Student: The target is a bacterial BlaI/MecI/CopY family transcriptional regulator.

Target sequence: MRSFSQASRVLGELEERLMEIIWEAGEPLAVREAMKKLDGGLAYTTVMTTLDRLHKKKLLARRKDGNAFVYRPAMSRDDYHRRIVEETLAGLLEKSAGPVLHAFVDVAVGLDEENLERLEALIARHRRSK

Starting minibinder: HNEEDEIFNKALLKQLYDSEEKLAKVEDRLQEVKIELAEMDEDDEFYESLKAYAKFLKEIIQFFYKFNLKLEKKLRKRGVTDEEMEEFFREADQ

Folding the sequences together gives this model.
């Protein structure tokens, strides 16, 4: 369960480059437009299927514009990085920490500044006890 | 235009579609291996073997990038357009 969740949030090299391209574009991009911002050497269908996989992962929204699909971010860069941090911490606490810390991570991550300070303190204490 | 060309083009499109699916699976496997390596102690007796496997998967990915590009160029020389390739792929995903 945790390992497949980690795999779904960890992007391959091409996926990361395409997300950066689309976040920086500021407007929806077609496959050919995204290809122009890559270094070349990739098939149209390779870029297209990668964009569709990012859409399946809910990182991109897709819409038909004329005869072609265009892609835009479904998630801001900050929200994506926050999600990766949250899922990474949950995985570490699952493997390395007792159940009590797991419950605090769930509460703190959705949350207000006080709970974030508590989470930071718990993580720091956990690292020192290792 | 003729029926034989259409059948041959569809066979090439099927080959490209299957190759793109295989590429995606190898990419997924590499990311799984990278996660495992990041969590593994460098002193683990299997660390170097898993690291070599990750390098091998990267080489396979590069092969698929080139192979898929070669297939696509062949389809374009036969007059298959981006829209036709996309339509085929989306129908195949059904």
């Amino acid at each position: 369960m945790r390992s497949f969740s980690q795999a779904s949030r960890v992007l391959g090299e091409l996926e990361e480059r395409l997300m950066e391209i689309i976040w920086e574009a500021g407007e929806p991009l077609a496959v050919r437009e995204a290809m122009k911002k890559l270094d070349g050497g990739l098939a149209y269908t390779t870029v297209m299927t990668t964009l569709d996989r990012l859409h399946k992962k809910k990182l991109l929204a897709r819409r038909k514009d004329g005869n072609a699909f265009v892609y835009r971010p479904a998630m801001s860069r900050d929200d994506y990085h926050r999600r990766i941090v949250e899922e990474t911490l949950a995985g570490l606490l699952e493997k390395s920490a007792g159940p009590v810390l797991h419950a605090f991570v769930d509460v703190a991550v959705g949350l207000d500044e006080e709970n974030l300070e508590r989470l930071e303190a718990l993580i720091a204490r956990h690292r020192r006890s290792k | 235009h003729n029926e034989e060309d259409e059948i041959f083009n569809k066979a090439l499109l099927k080959q490209l579609y299957d190759s793109e699916e295989k590429l995606a699976k190898v990419e997924d496997r590499l990311q799984e291996v990278k996660i495992e390596l990041a969590e593994m102690d460098e002193d683990d007796e299997f660390y170097e073997s898993l690291k070599a496997y990750a390098k091998f998967l990267k080489e396979i990915i590069q092969f698929f990038y080139k192979f898929n590009l070669k297939l696509e160029k062949k389809l374009r020389k036969r007059g298959v357009t981006d829209e036709e390739m996309e339509e085929f792929f989306r129908e195949a995903d059904q």

Tutor: All structures and binding changes here are computed predictions, not measurements.

Student: Consider binder swaps L69A+M85F. Do they raise, lower, or preserve binding?

Tutor: They lower predicted binding sharply. Originally, L69 rests against target G41 and A43, and M85 against target T45. The mutant has no reliable pose, so either lost packing or added bulk could be responsible.

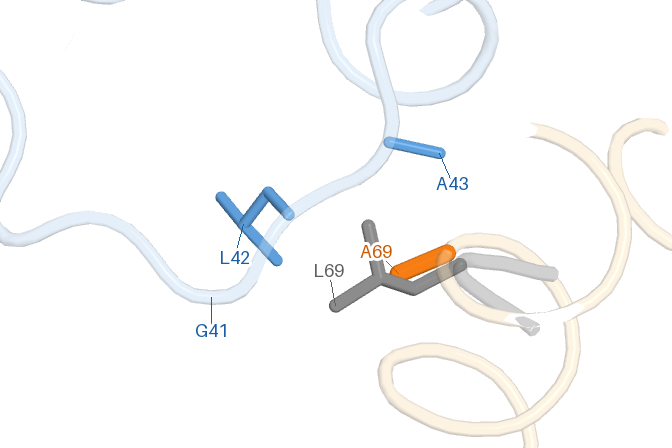
L69A overlaid on the earlier pose near target G41, L42 and A43, with the old side chain gray, the new orange and target residues blue. Dashes in these pictures mark polar contacts in a single prediction; the text follows the consensus of the predictions, so the two can differ.

Student: Does A24L+Q31H gain or lose affinity against the incumbent, our best design so far?

Tutor: It loses much of its predicted affinity. A24 touches target R53, while Q31 lies along the target's V10–G12 loop, hydrogen-bonding to L11's backbone. Bulkier replacements may fit poorly, but the mutant cannot be placed confidently.

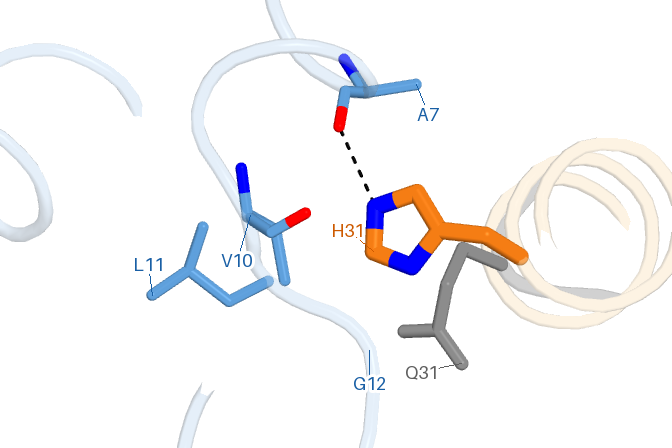
Q31H near target V10, L11 and G12.

Student: Judge E83Y+F89Y: does binding drop?

Tutor: Yes, predicted binding drops. E83 only grazes target N67, whereas F89 nestles against target T45, M48 and T49. Burying a hydroxyl there could be costly, though no dependable pose supports that inference.

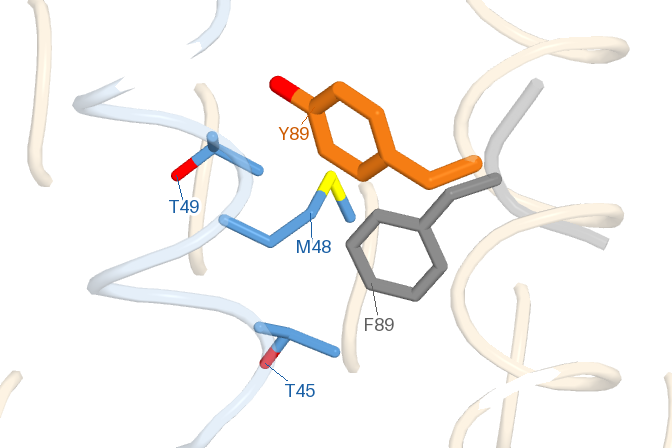
F89Y near target T45, M48 and T49.

Student: What does Q31Y+E86F do to binding?

Tutor: It lowers predicted binding greatly, leaving the pose uncertain. Phenylalanine cannot reproduce E86's hydrogen bond to target Y44, and a ring at binder position 31 again accompanies a loss, perhaps by crowding the target's loop.

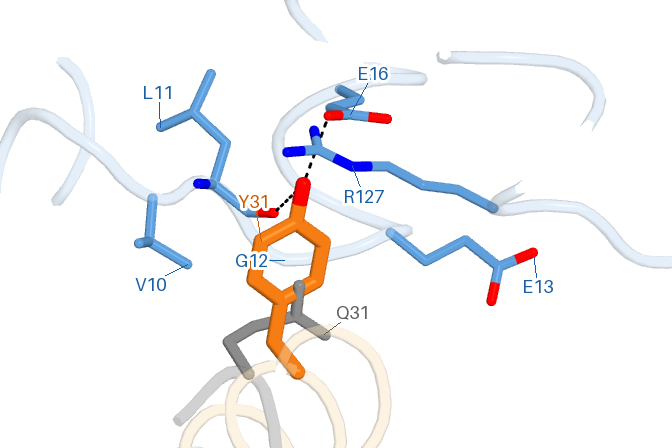
Q31Y near target V10, L11 and G12.

Student: Does E39L+M85F gain or lose affinity?

Tutor: It gains predicted affinity and becomes the incumbent. F85 meets target T45 as methionine does. E39's faint touch on target Q6 goes, as does I35's contact there, and L39 finds no steady partner. These contacts don't explain the gain, but it casts suspicion on L69A in the first mutant.

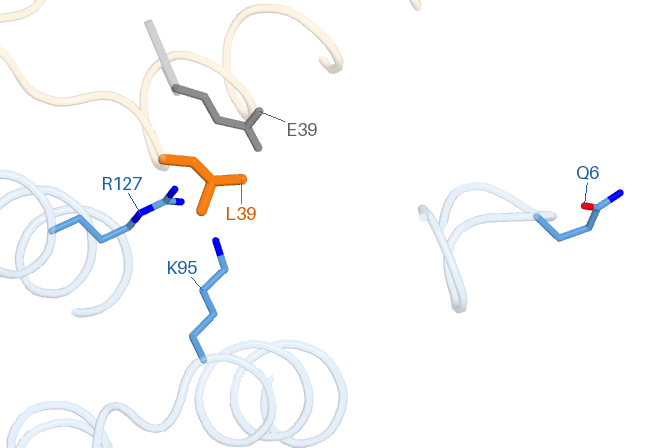
E39L near target Q6, K95 and R127.

Student: Judge I35L+L69A: does binding drop?

Tutor: Yes, modelled binding drops. Binder residue 35 trades target V10 for F4, while A69 keeps target A43 but loses G41. Alanine may be too short to cover that loop.

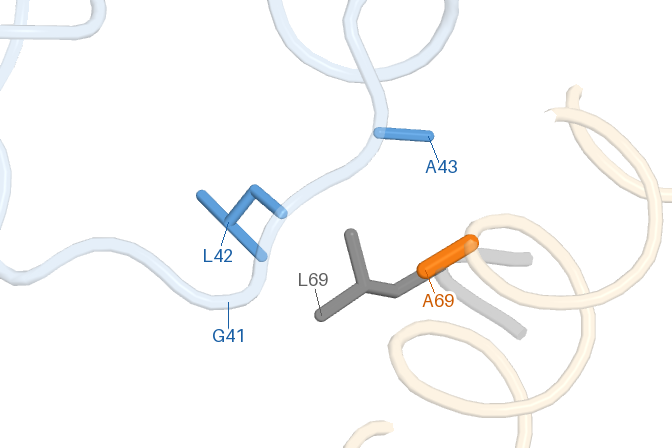
L69A near target G41, L42 and A43.

Student: Consider L39M+L69K. Does binding rise, fall or hold?

Tutor: It falls steeply in the prediction. Neither residue at binder position 39 has a lasting contact. K69 hydrogen-bonds to target L42's backbone but gives up G41, and the binder shifts. A charge seems a poor substitute for leucine's nonpolar surface.

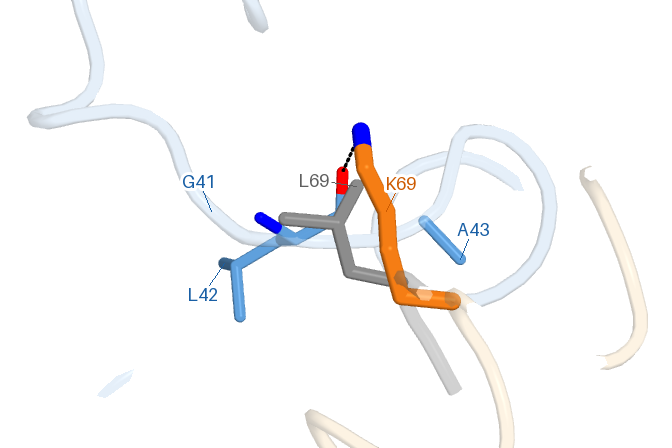
L69K near target G41, L42 and A43.

Student: Does I60V+K77A gain or lose affinity?

Tutor: Neither: predicted affinity is about the same, and the incumbent stays. Neither position steadily touches the target before or after, although the pose moves, bringing binder D93 near the similarly charged target D52.

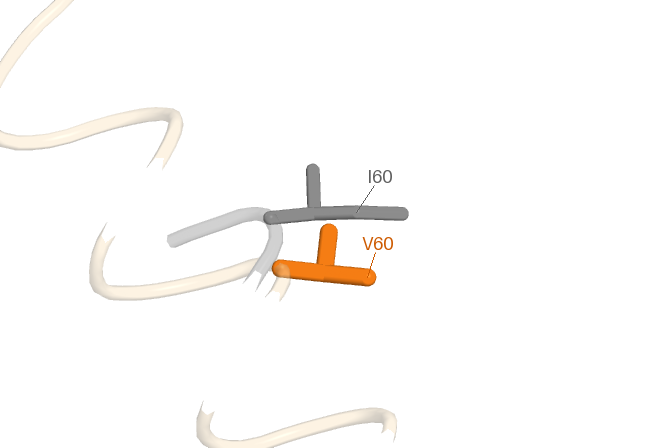
I60V, with no target residue close enough to draw.

Student: Judge E27Q+Q31V: does binding drop?

Tutor: No, predicted binding climbs, making this the incumbent. E27's salt bridge to target R53 gives way to Q27 brushing target L14. V31 sits against target V10, forgoing the backbone bond to L11. The binder repositions, and its E72 gains a hydrogen bond to target T45. Compact, nonpolar valine may suit the loop better than rings, though neither swap is tested alone.

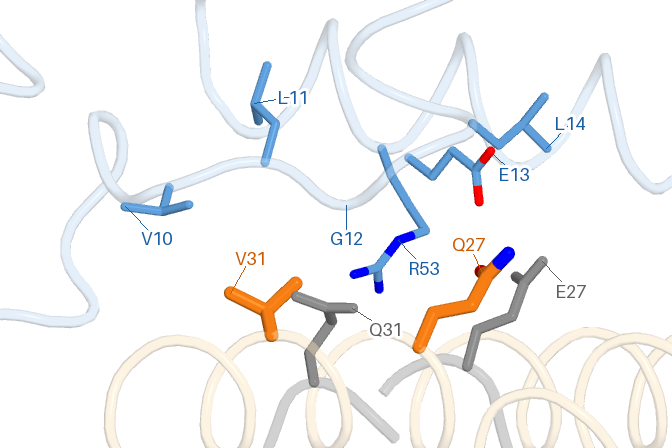
E27Q+Q31V near target V10, L11, L14 and R53.

Student: Consider L23M+E72L+R90D. What happens to binding?

Tutor: Predicted binding falls a long way. M23 settles against target T46, but L72 cannot make glutamate's hydrogen bonds to target Y44 and T45. D90 forms a salt bridge with target R62, replacing arginine's with D52. The altered pose also separates binder Y65 from target L14, and binder L69 from target G41, so no single cause stands out.

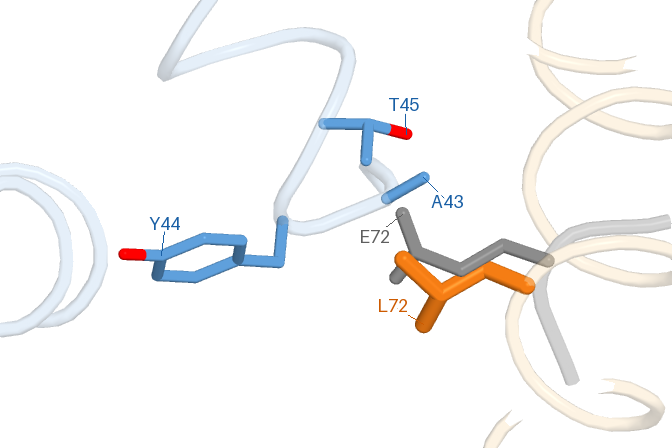
E72L near target A43, Y44 and T45.

Student: Does L16N+L69A gain or lose affinity?

Tutor: It loses predicted affinity. N16 replaces packing against target T45 with a hydrogen bond, while A69 scarcely reaches target G41 and A43. The binder moves, and its E72 loses its bonds to T45. The new polar contact apparently cannot compensate.

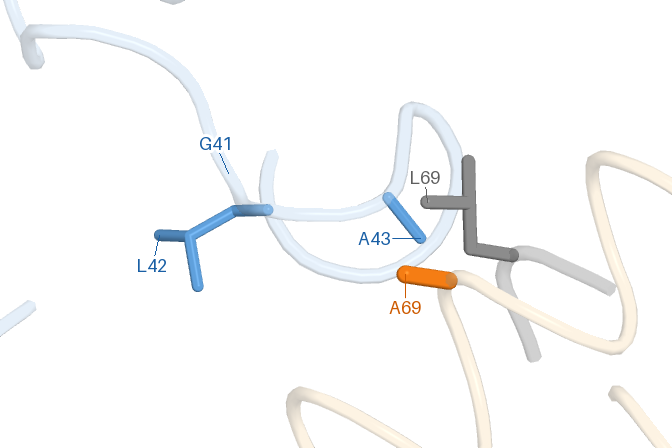
L69A beside target G41, L42 and A43.

Student: Judge I35L+E86Q+R90E: does binding drop?

Tutor: No, computed binding climbs, and this mutant becomes the incumbent. In an adjusted pose, L35 reaches target F4 as well as V10. Q86 leaves target Y44, keeps M48, and adds F69 and a hydrogen bond to N67's backbone. E90 turns repulsion from target R62 into a salt bridge, though it loses the bond to Y71 and now repels D52. Broader packing and the new pairing plausibly outweigh those costs, but the credit cannot be divided.

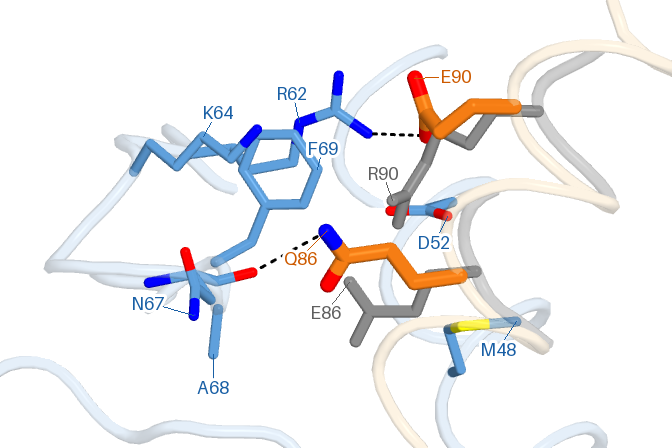
E86Q+R90E near target M48, D52, R62, N67 and F69.

Student: Consider L16N+L69A on this incumbent. Does it raise, lower, or preserve binding?

Tutor: It lowers predicted binding again. N16 bonds to target T45 while E72 lets go of it, and A69 only skims target G41 and A43. Added packing between binder F85 and target Y44 doesn't rescue it.

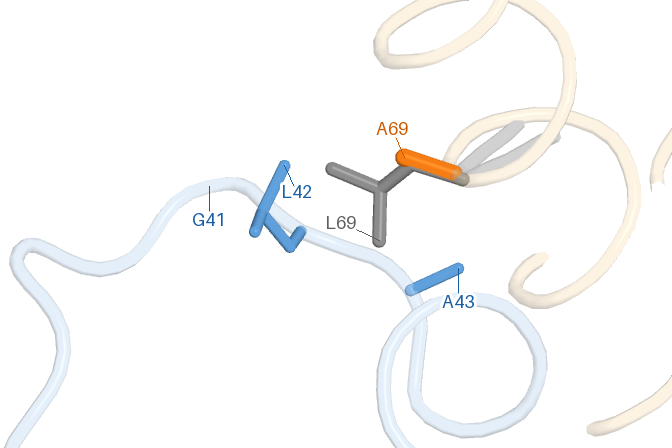
L69A with target G41, L42 and A43.

Student: Does F46E+E72V gain or lose affinity?

Tutor: Neither, by prediction, so the incumbent stays. Binder position 46 has no stable target contact. V72 lies against target A43 and T45 without glutamate's hydrogen bonds, and binder F85 picks up target Y44. Those bonds therefore look dispensable here, and their loss alone may not explain the earlier setbacks.

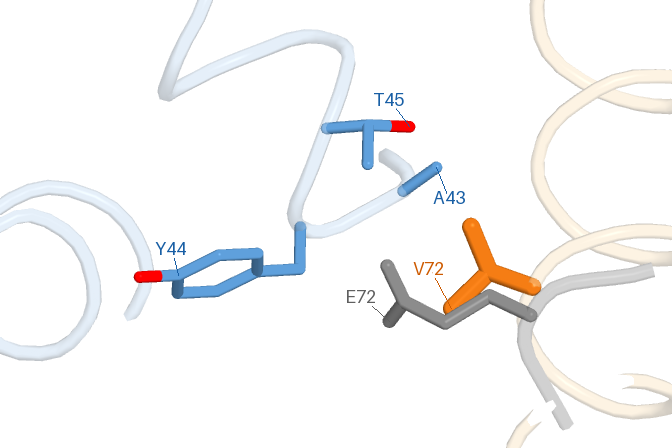
E72V near target A43, Y44 and T45.

Student: Judge Y65E+E72V: does binding drop?

Tutor: Yes, predicted binding drops. Y65 spans target L14, L42 and T46, whereas E65 keeps only L42. As the pose changes, binder E20 loses target T49, and binder L69 loses target G41. Since the previous mutant tolerates E72V, replacing the ring with a charge on this largely nonpolar patch is the likelier cause.

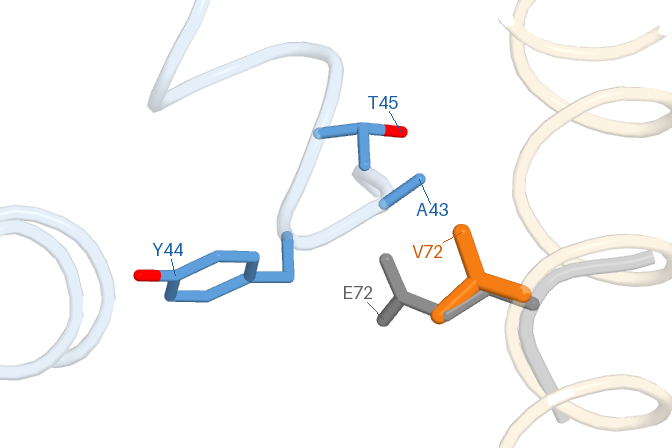
E72V beside target A43, Y44 and T45.

Student: Consider E20D+F89Y. Does binding rise, fall or hold?

Tutor: Predicted binding falls. The shorter D20 still hydrogen-bonds to target T45 and T46, but loses T46's backbone and its packing against T46 and T49. Y89 adds a bond to target T45, yet the binder shifts and its E90 parts from target R62. Reduced reach, the added hydroxyl, or both may be responsible.

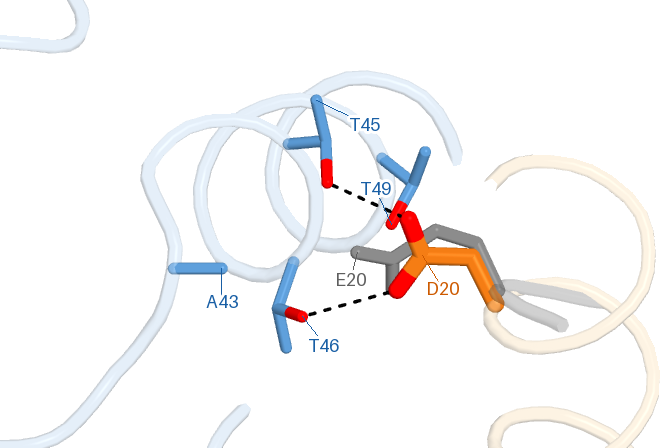
E20D near target T45, T46 and T49.

Student: Which design is best overall?

Tutor: The one carrying E27Q+Q31V+I35L+E39L+M85F+E86Q+R90E. It is predicted to bind far better than the start, with a confidently modelled interface.

Final sequence: HNEEDEIFNKALLKQLYDSEEKLAKVQDRLVEVKLELALMDEDDEFYESLKAYAKFLKEIIQFFYKFNLKLEKKLRKRGVTDEEFQEFFEEADQ

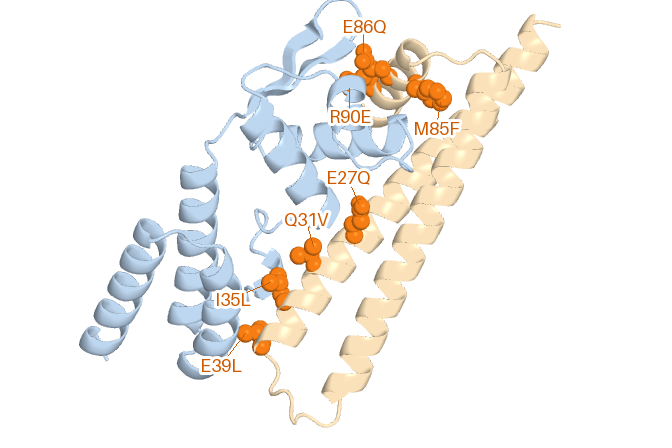
The final complex, with the target pale blue, the binder pale orange and changed side chains as orange spheres.

Student: What does this target want from a binder?

Tutor: The predictions favor nonpolar cover around the target's G41–T49 stretch: binder L16 and F85 on T45, F89 across T45, M48 and T49, L69 over G41 and A43, and aromatic Y65 on L42 and T46. At target F4 and V10, they favor aliphatic side chains: small V31, with L35 and L39 alongside.

Polar partners complete the interface. Binder E20 has the length to hydrogen-bond to target T45 and T46 while packing against them, Q27 bonds to target R53 in the final model, and Q86 reaches target N67's backbone. The binder's acidic D28, D82, E90 and D93 pair with target R53, R32, R62 and K56, respectively.

On the binder, the predictions argue against alanine or lysine at 69, rings at 31 and glutamate at 65, and more tentatively against aspartate at 20 or tyrosine at 89. Because the swaps come in combinations, each preference remains an inference.